The target is a bacterial protein annotated as a probable molybdenum cofactor guanylyltransferase. The site spans a helix, the loop after it and a nearby strand, which pairs with the first strand of a 63-residue minibinder.

Target sequence: MNFYILAGGQSRRLGRNKALVEVDGQTIIEKVLSAIPAKKENIKLVTSSVQTFRFLNLKVIPDIHPGLGPIGGVHAGLVDSPFDFNFFLACDLPLISVEVIQTVLDSHAGQDIFGISTKNGLQPLCAIYSRGCISAIERQIKIREFSLHSLFETVPSEFIAMKNSNLLFNVNTKQDLEDLKKFSRFSKEPS

Starting binder sequence: MIDDFPDDDYLIESRRRGADEEQVRERIETVRETLRERGRDLVRVRVRRDGDFAVIEMVVRPR

The predicted pose of the binder on its target:
């Protein structure tokens, strides 16, 4: 199985690429990378910003359909991969953990799409996708339907329900960073 | 972390358009056997209808 980190971030609202924002002395994309239970050779980055992420020393896959949002990145990774099933991750998940990713891996039972839902809905960029999705994705792109939600309506999909989880919190704005700081202080309660 | 993955049970939800009772049963048994091989038990199953969808709620217990 390959792991694809989607780093085609369109928003620079934080004054920098959101994946390069530091939280607790580490960039968010480094936090995502450290949570992946795989060898580095099976971890690839989907981006058109190769130089920006050169410090990660990862293989880079160009987004075949730049500007179409996450569906283009998922398509690019599936076309690249020699494996039937591949894991896709957003680059803006500062709280993602190896336990979450491993539970998705261990719970996968041959679905074409398998991931997590939270109180904020389905999380399409913490999920396993099959190469069987390629045809459905290409049909959607052809008709200008770029929503991953539409894909979930036509492709067999299942989700682990984590209704009260902050583990998939996304960072896109300065307010999100402030909210994350509040959660991080709460999360530091002694075990 | 308020909502860490639980040390115990978690829920898998499947929504399947137009699935009949046999297709639902077959899916449940596939999930049960696959998870059992990985040290996880399917301890509760609930099936409901939501329009044209069969909704399968599967509670999983890690060993």
């Amino acid at each position: 199985m390959n792991f694809y980190i989607l780093a085609g971030g369109q928003s620079r609202r934080l004054g920098r690429n959101k994946a390069l924002v530091e939280v607790d002395g580490q960039t968010i994309i480094e936090k995502v990378l450290s949570a992946i239970p795989a060898k580095k050779e099976n971890i690839k980055l989907v981006t058109s910003s190769v130089q920006t992420f050169r410090f990660l020393n990862l293989k880079v896959i160009p987004d075949i359909h730049p500007g179409l949002g996450p569906i283009g990145g998922v398509h690019a990774g599936l076309v690249d991969s020699p494996f039937d099933f591949n894991f896709f991750l957003a680059c803006d998940l500062p709280l993602i953990s190896v336990e979450v990713i491993q539970t998705v891996l261990d719970s996968h039972a041959g679905q074409d799409i398998f991931g997590i839902s939270t109180k904020n809905g389905l999380q399409p960029l913490c999920a396993i996708y099959s190469r069987g999705c390629i045809s459905a994705i290409e049909r959607q792109i052809k008709i200008r339907e770029f929503s991953l939600h539409s894909l979930f309506e036509t492709v067999p999909s299942e989700f682990i329900a984590m209704k009260n989880s902050n583990l998939l919190f996304n960072v896109n704005t300065k307010q999100d960073l402030e909210d994350l700081k509040k959660f991080s202080r709460f999360s530091k309660e002694p075990s | 972390m308020i909502d860490d993955f639980p040390d115990d049970d978690y829920l898998i939800e499947s929504r399947r358009r137009g699935a009949d009772e046999e297709q639902v049963r077959e899916r449940i048994e596939t999930v049960r056997e696959t998870l059992r091989e990985r040290g996880r038990d399917l301890v509760r199953v609930r099936v409901r209808r939501d329009g044209d969808f069969a909704v399968i709620e599967m509670v999983v217990r890690p060993r």

All structures and binding outcomes here come from computation, not measurement. Each mutant is made from and compared with the reference, meaning the best design so far. Replacements are always in the binder, and residues numbered above 63 belong to the target.

What happens when leucine 35, in the binder's helix, is changed to histidine?

Prediction: The mutant ranks far lower than the starting design. Leu35 rests against the target's Ser107, whereas with histidine no reliable complex emerges. A rigid, polar ring may fit poorly in the leucine's space.

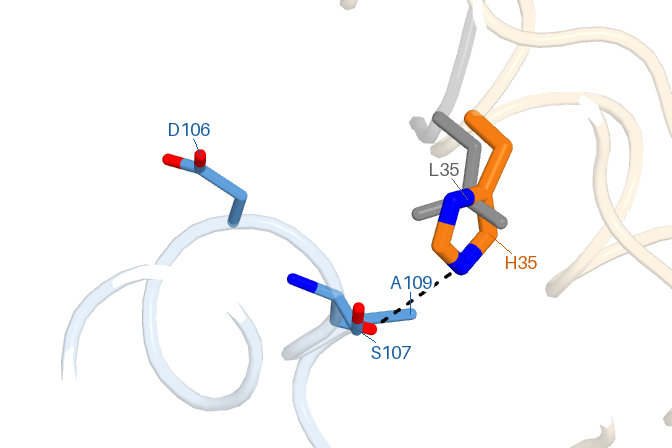
Leucine 35 to histidine, with the old side chain gray, the new one orange, and target Asp106, Ser107 and Ala109 blue. Throughout, dashed lines are the polar contacts of just the one model drawn; only those that persist from model to model count as bonds in the text.

How does changing aspartate 3 to glutamate, in the binder's opening loop, affect the design?

Prediction: Predicted affinity is about the same, and the reference stays. Asp3 only grazes target Leu167, and Glu3 only grazes Lys163. The binder's Phe5 leaves Val100, Thr103 and Ile160 for Lys163, which also gains a salt bridge from Asp7, so the loop seems to trade comparable contacts.

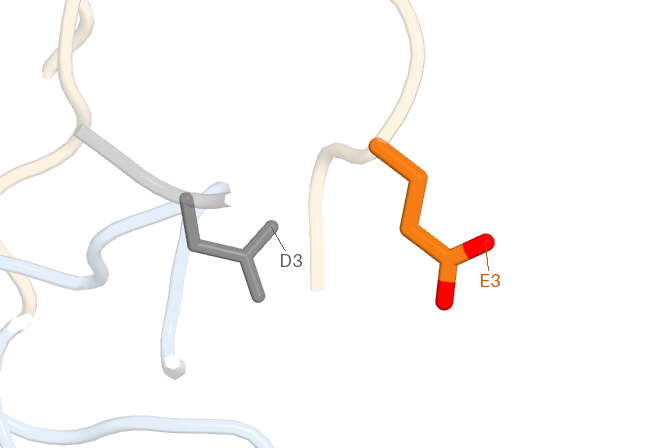
Aspartate 3 to glutamate, with the old binder laid onto the new pose and no target residue close enough to draw.

What follows from changing isoleucine 12 to leucine in the first strand?

Prediction: There is a large predicted loss. Ile12 sits against target Phe114, but the mutant cannot be placed with confidence. As the two side chains are equal in size, the position of the branch probably matters.

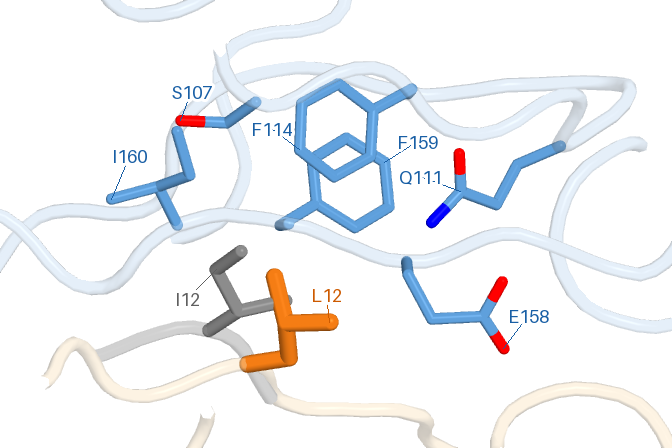
Isoleucine 12 to leucine, near target Ser107, Phe114 and Ile160.

How does arginine 40 to lysine, in the second strand, compare?

Prediction: It is predicted to bind worse. Both side chains touch target Asp106, but only arginine forms a salt bridge with it. Lysine keeps the charge, so arginine's longer reach and broader tip may be what is missed.

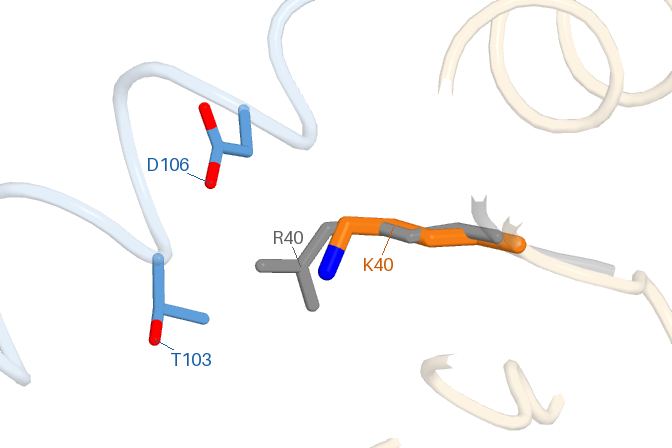
Arginine 40 to lysine, beside target Thr103 and Asp106.

What is the effect of threonine 34 to valine in the helix?

Prediction: Predicted affinity is higher, and this mutant becomes the reference. Either residue lies against target Ala109. Valine has nearly threonine's shape, with a methyl in place of the hydroxyl, which plausibly suits the nonpolar alanine better.

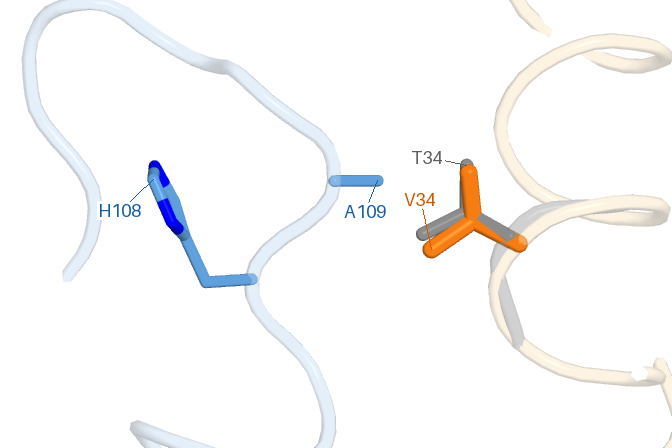
Threonine 34 to valine, beside target His108 and Ala109.

What comes of combining phenylalanine 5 to tryptophan, alanine 19 to glycine and glutamate 33 to arginine?

Prediction: The mutant ranks higher, and all three replacements are carried forward. In the opening loop, Trp5 keeps phenylalanine's contacts with target Thr103, Ile160 and Met162, loses Val100, and adds a hydrogen bond to Thr103. Positions 19, in a loop, and 33, in the helix, have no lasting target contact before or after.

Elsewhere, the binder's Arg16, Val31 and Phe53 gain contacts while Asp4 loses some. Tryptophan's larger ring, which can donate a hydrogen bond, is a tempting explanation, but no one replacement can be credited.

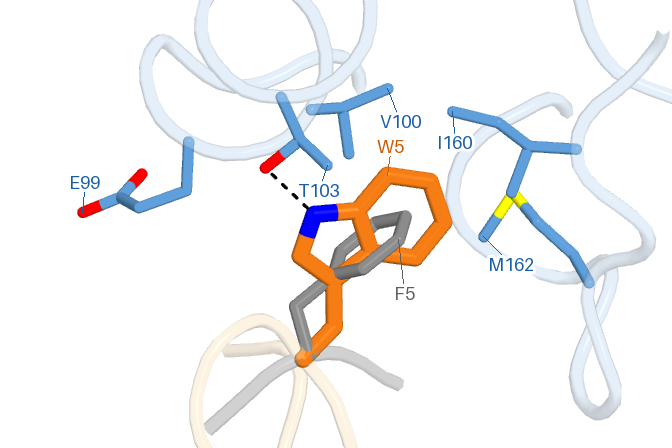
Phenylalanine 5 to tryptophan, among target Val100, Thr103, Ile160 and Met162.

How does the design respond to tyrosine 10 to tryptophan in the first strand?

Prediction: It is predicted to bind far worse. Tyr10 hydrogen-bonds to target Ser107 and leans on Ile160, linking the site's helix and strand. Tryptophan yields no dependable pose, perhaps because it is bulkier and lacks the hydroxyl.

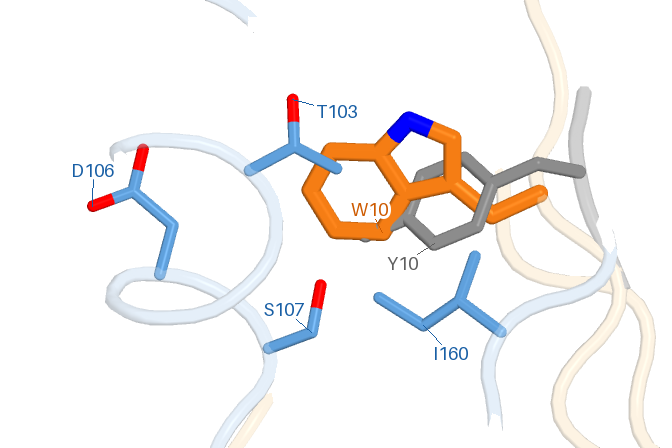
Tyrosine 10 to tryptophan, near target Thr103, Asp106, Ser107 and Ile160.

Where does arginine 38 to glutamine, in the helix, rank?

Prediction: It ranks far lower. Arg38 lies against target Asp106 and hydrogen-bonds to the backbone of Leu105, Asp106 and His108, while Gln38 hardly reaches Asp106. Carbonyl oxygens exposed at the end of a helix suit a positive group with several donors, a role the shorter, neutral glutamine apparently cannot fill.

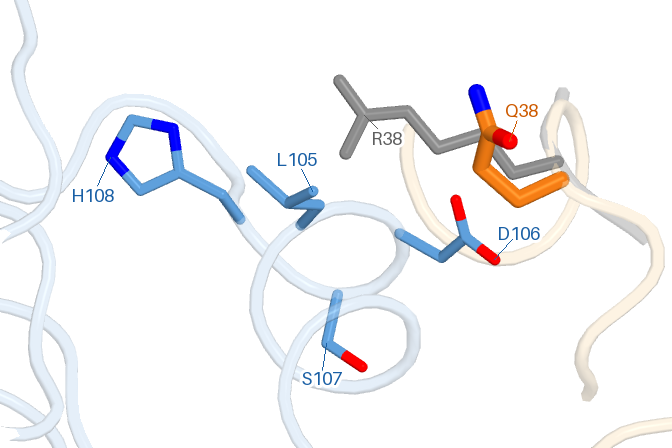
Arginine 38 to glutamine, beside target Leu105, Asp106, Ser107 and His108.

What does arginine 27 to histidine, earlier in the same helix, do?

Prediction: Predicted affinity is lower. Arg27 touches target Ala109, hydrogen-bonds to its backbone and forms a salt bridge with Glu158. His27 touches and hydrogen-bonds to Glu158 alone, and seems too short to tie the target's loop and strand together.

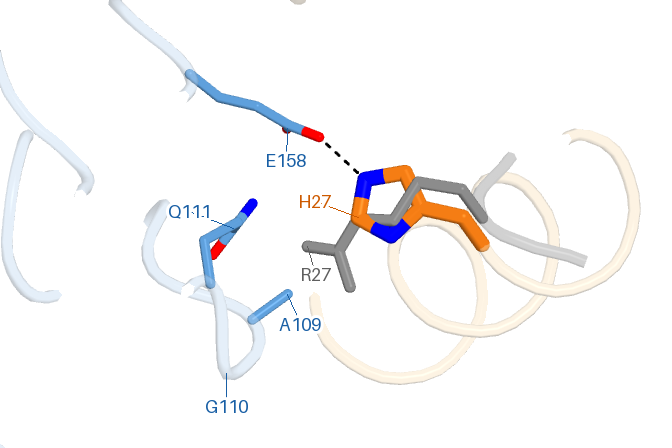
Arginine 27 to histidine, near target Ala109, Gly110, Gln111 and Glu158.

How does glutamate 13 to tyrosine, in the first strand, fare?

Prediction: Its rank is essentially unchanged, and it is not kept. The backbone hydrogen bond to target Phe159 persists, while tyrosine adds packing against Phe159 and Ser117 and a hydrogen bond to the latter. The binder's Tyr10 loses Ile160, which may offset these additions.

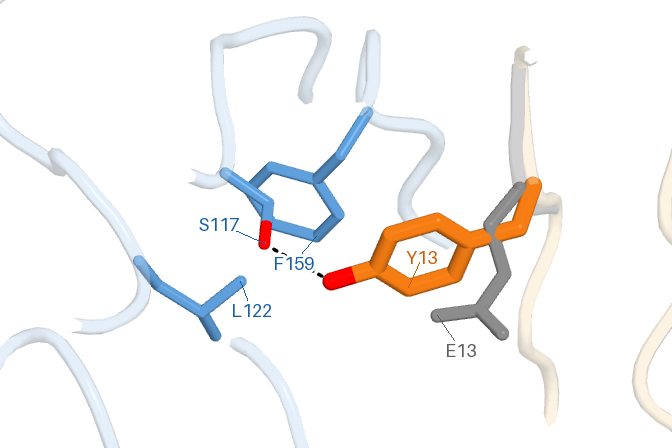
Glutamate 13 to tyrosine, near target Ser117, Leu122 and Phe159.

What happens with isoleucine 12 to leucine, glutamate 13 to valine and valine 34 to tyrosine together?

Prediction: The result is a large predicted loss. Leu12 touches target Ile160 as well as Phe114, Val13 keeps the backbone bond to Phe159, and Tyr34 spreads from Ala109 onto Gly110 and Gln111. However, the binder shifts, and its Arg27 loses hold of Ala109. Leu12 is a suspect, having fared poorly alone, but the bulky tyrosine could also contribute.

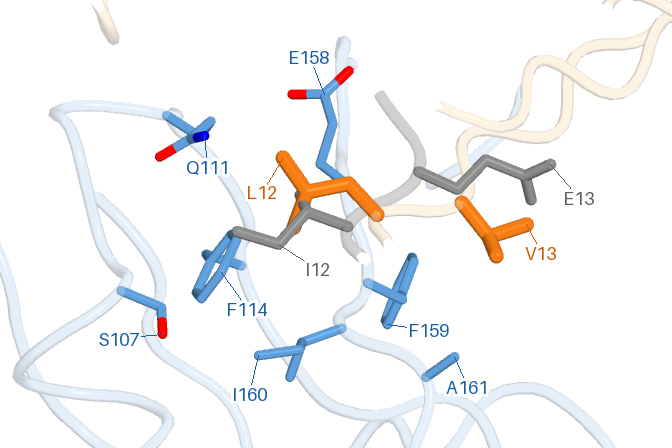
Isoleucine 12 to leucine and glutamate 13 to valine, near target Phe114, Phe159 and Ile160.

What is the outcome of tyrosine 10 to leucine?

Prediction: Predicted affinity is far lower. Leu10 touches target Thr103, giving up tyrosine's hydrogen bond to Ser107 and its contact with Ile160. The binder's helix also loses packing against Ala109. Hydrophobic character alone appears insufficient at this position.

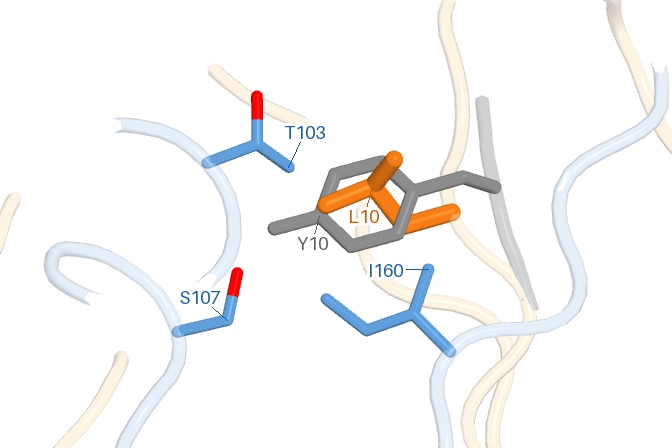
Tyrosine 10 to leucine, near target Thr103, Ser107 and Ile160.

How does a mutant joining tyrosine 10 to phenylalanine, serine 14 to threonine and arginine 27 to tyrosine compare?

Prediction: It ranks far lower. In the reference, Tyr10 bonds to target Ser107, Ser14 in the first strand to Glu158, and Arg27 to both Ala109 and Glu158. The mutant has no trustworthy pose. Removing Tyr10's hydroxyl or Arg27's charge could be costly, as could branching at position 14, but their effects cannot be separated.

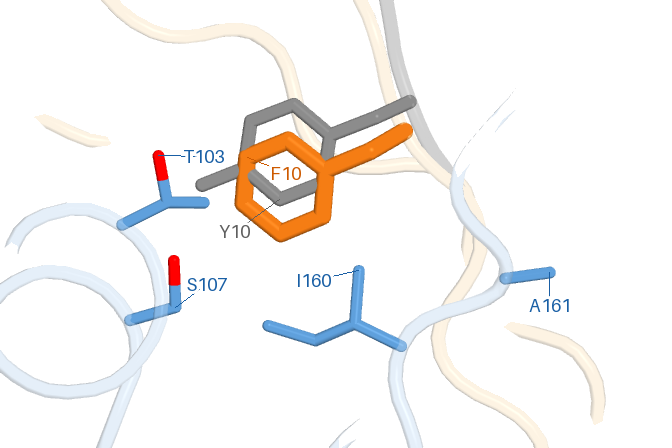
Tyrosine 10 to phenylalanine, near target Thr103, Ser107, Ile160 and Ala161.

What results from arginine 27 to lysine?

Prediction: The mutant is predicted to bind far worse. Lys27 retains the salt bridge to target Glu158 but neither touches Ala109 nor bonds to its backbone. Histidine also loses Ala109, suggesting that this link matters beyond charge. The contacts do not clearly explain why lysine falls further.

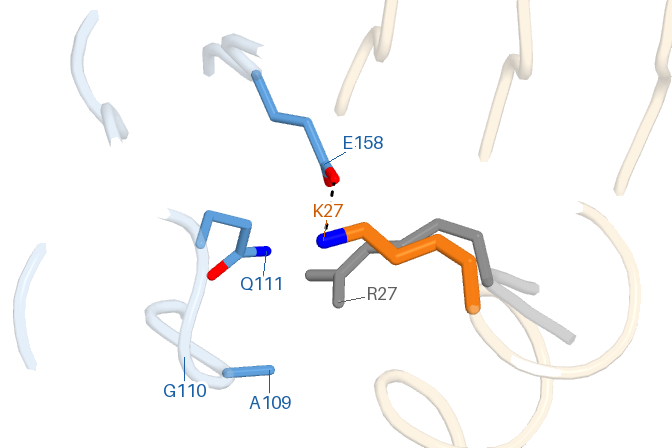
Arginine 27 to lysine, near target Ala109, Gly110, Gln111 and Glu158.

What does aspartate 9 to glutamate, in the opening loop, bring?

Prediction: It brings a predicted gain, and the mutant becomes the reference. Neither residue contacts the target consistently. Nearby, Asp4 gains a salt bridge to target Lys163, while Trp5 gains a backbone hydrogen bond to that lysine and packing against Ala161. The longer side chain may act indirectly, by altering how the loop settles.

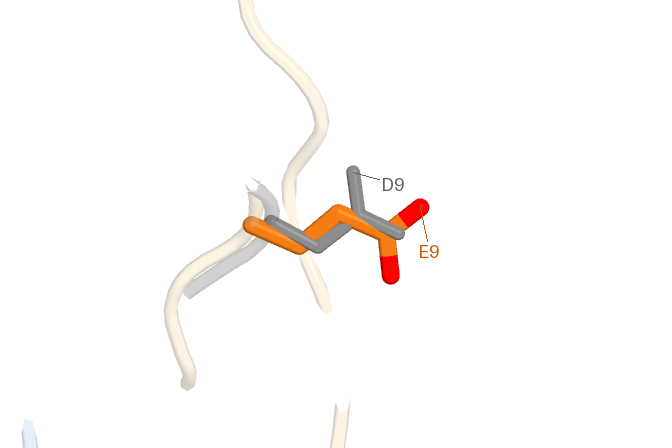
Aspartate 9 to glutamate, with no target residue close enough to draw.

How does arginine 17 to phenylalanine, in the first strand, affect the ranking?

Prediction: The mutant ranks far lower. Arg17 forms a salt bridge with target Glu153 and hydrogen-bonds to its backbone, whereas Phe17 finds no stable partner. The backbone bond from the binder's Arg15 to Ser157 also disappears, so arginine probably helps fasten this end of the strand.

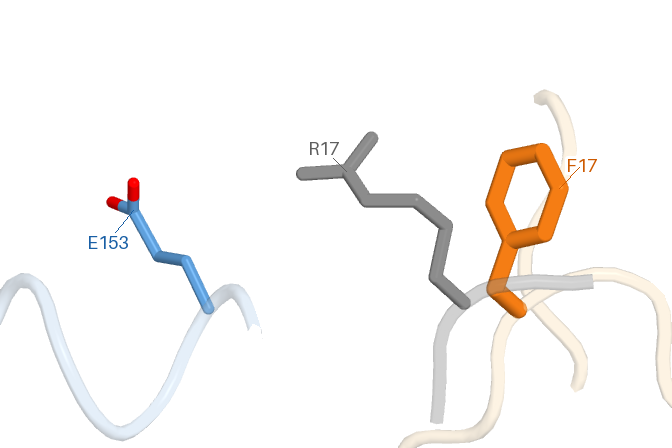
Arginine 17 to phenylalanine, beside target Glu153.

What is the effect of isoleucine 12 to valine?

Prediction: Predicted affinity is far lower. Valine still touches target Phe114, but the binder's Arg17 loses Glu153 and its Val31 loses Ala109. Valine keeps isoleucine's branching and leucine keeps its size, yet both rank poorly, suggesting that the fit depends on both features.

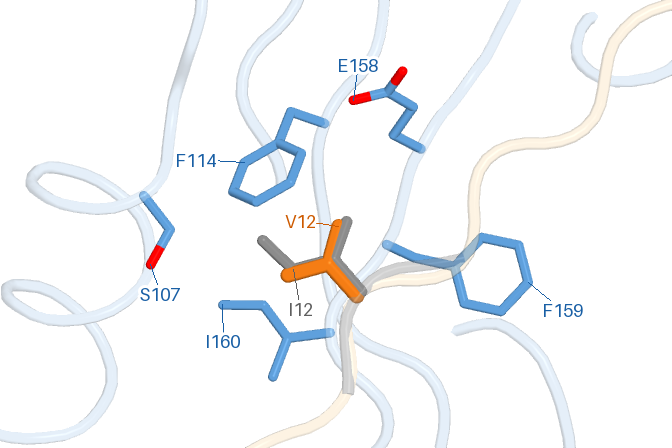
Isoleucine 12 to valine, near target Ser107, Phe114 and Ile160.

How does arginine 38 to histidine fare?

Prediction: It is predicted to bind worse. His38 stays against target Asp106 but lacks arginine's hydrogen bonds to the backbone of Asp106 and His108. As with glutamine, losing those bonds is the likely cost, though the retained packing may soften it.

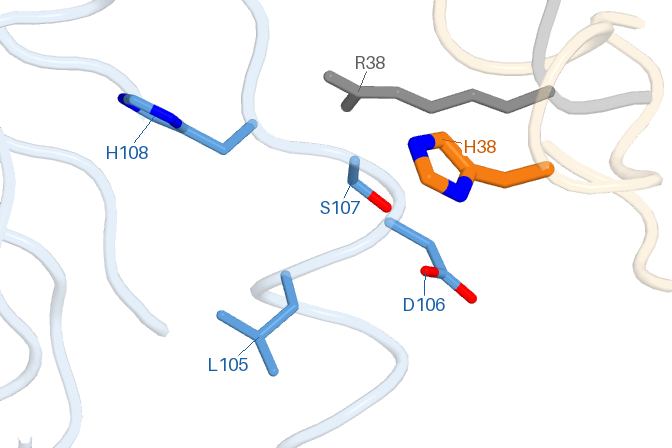
Arginine 38 to histidine, beside target Leu105, Asp106, Ser107 and His108.

The best design overall carries phenylalanine 5 to tryptophan, aspartate 9 to glutamate, alanine 19 to glycine, glutamate 33 to arginine and threonine 34 to valine. It ranks far higher than the start, and its interface is predicted with confidence.

Final binder sequence: MIDDWPDDEYLIESRRRGGDEEQVRERIETVRRVLRERGRDLVRVRVRRDGDFAVIEMVVRPR

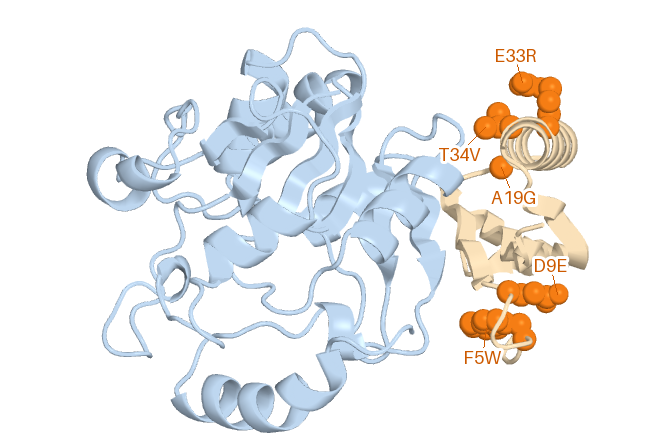
The whole final complex, with the target pale blue, the binder pale orange and the side chains that differ from the start as orange spheres.

Against this target, the predictions favor a binder strand whose backbone at positions 11, 13 and 15 pairs with target Ala161, Phe159 and Ser157. On that strand, they favor tyrosine at 10 to reach Ser107 and Ile160, and isoleucine at 12 against Phe114. Around this core they favor arginines: at 17 for Glu153, at 27 to span Ala109 and Glu158, at 38 for the backbone at the end of the target's helix, and at 40 for Asp106.

A small nonpolar valine at 34 suits Ala109. An acidic opening loop containing Trp5 engages Lys163, although tryptophan's own contribution is not isolated, and positions 3 and 13 tolerate the single replacements tried. The predictions argue against histidine in place of Leu35, reshaping Tyr10 or Ile12, and exchanging those four arginines, even where lysine preserves the charge.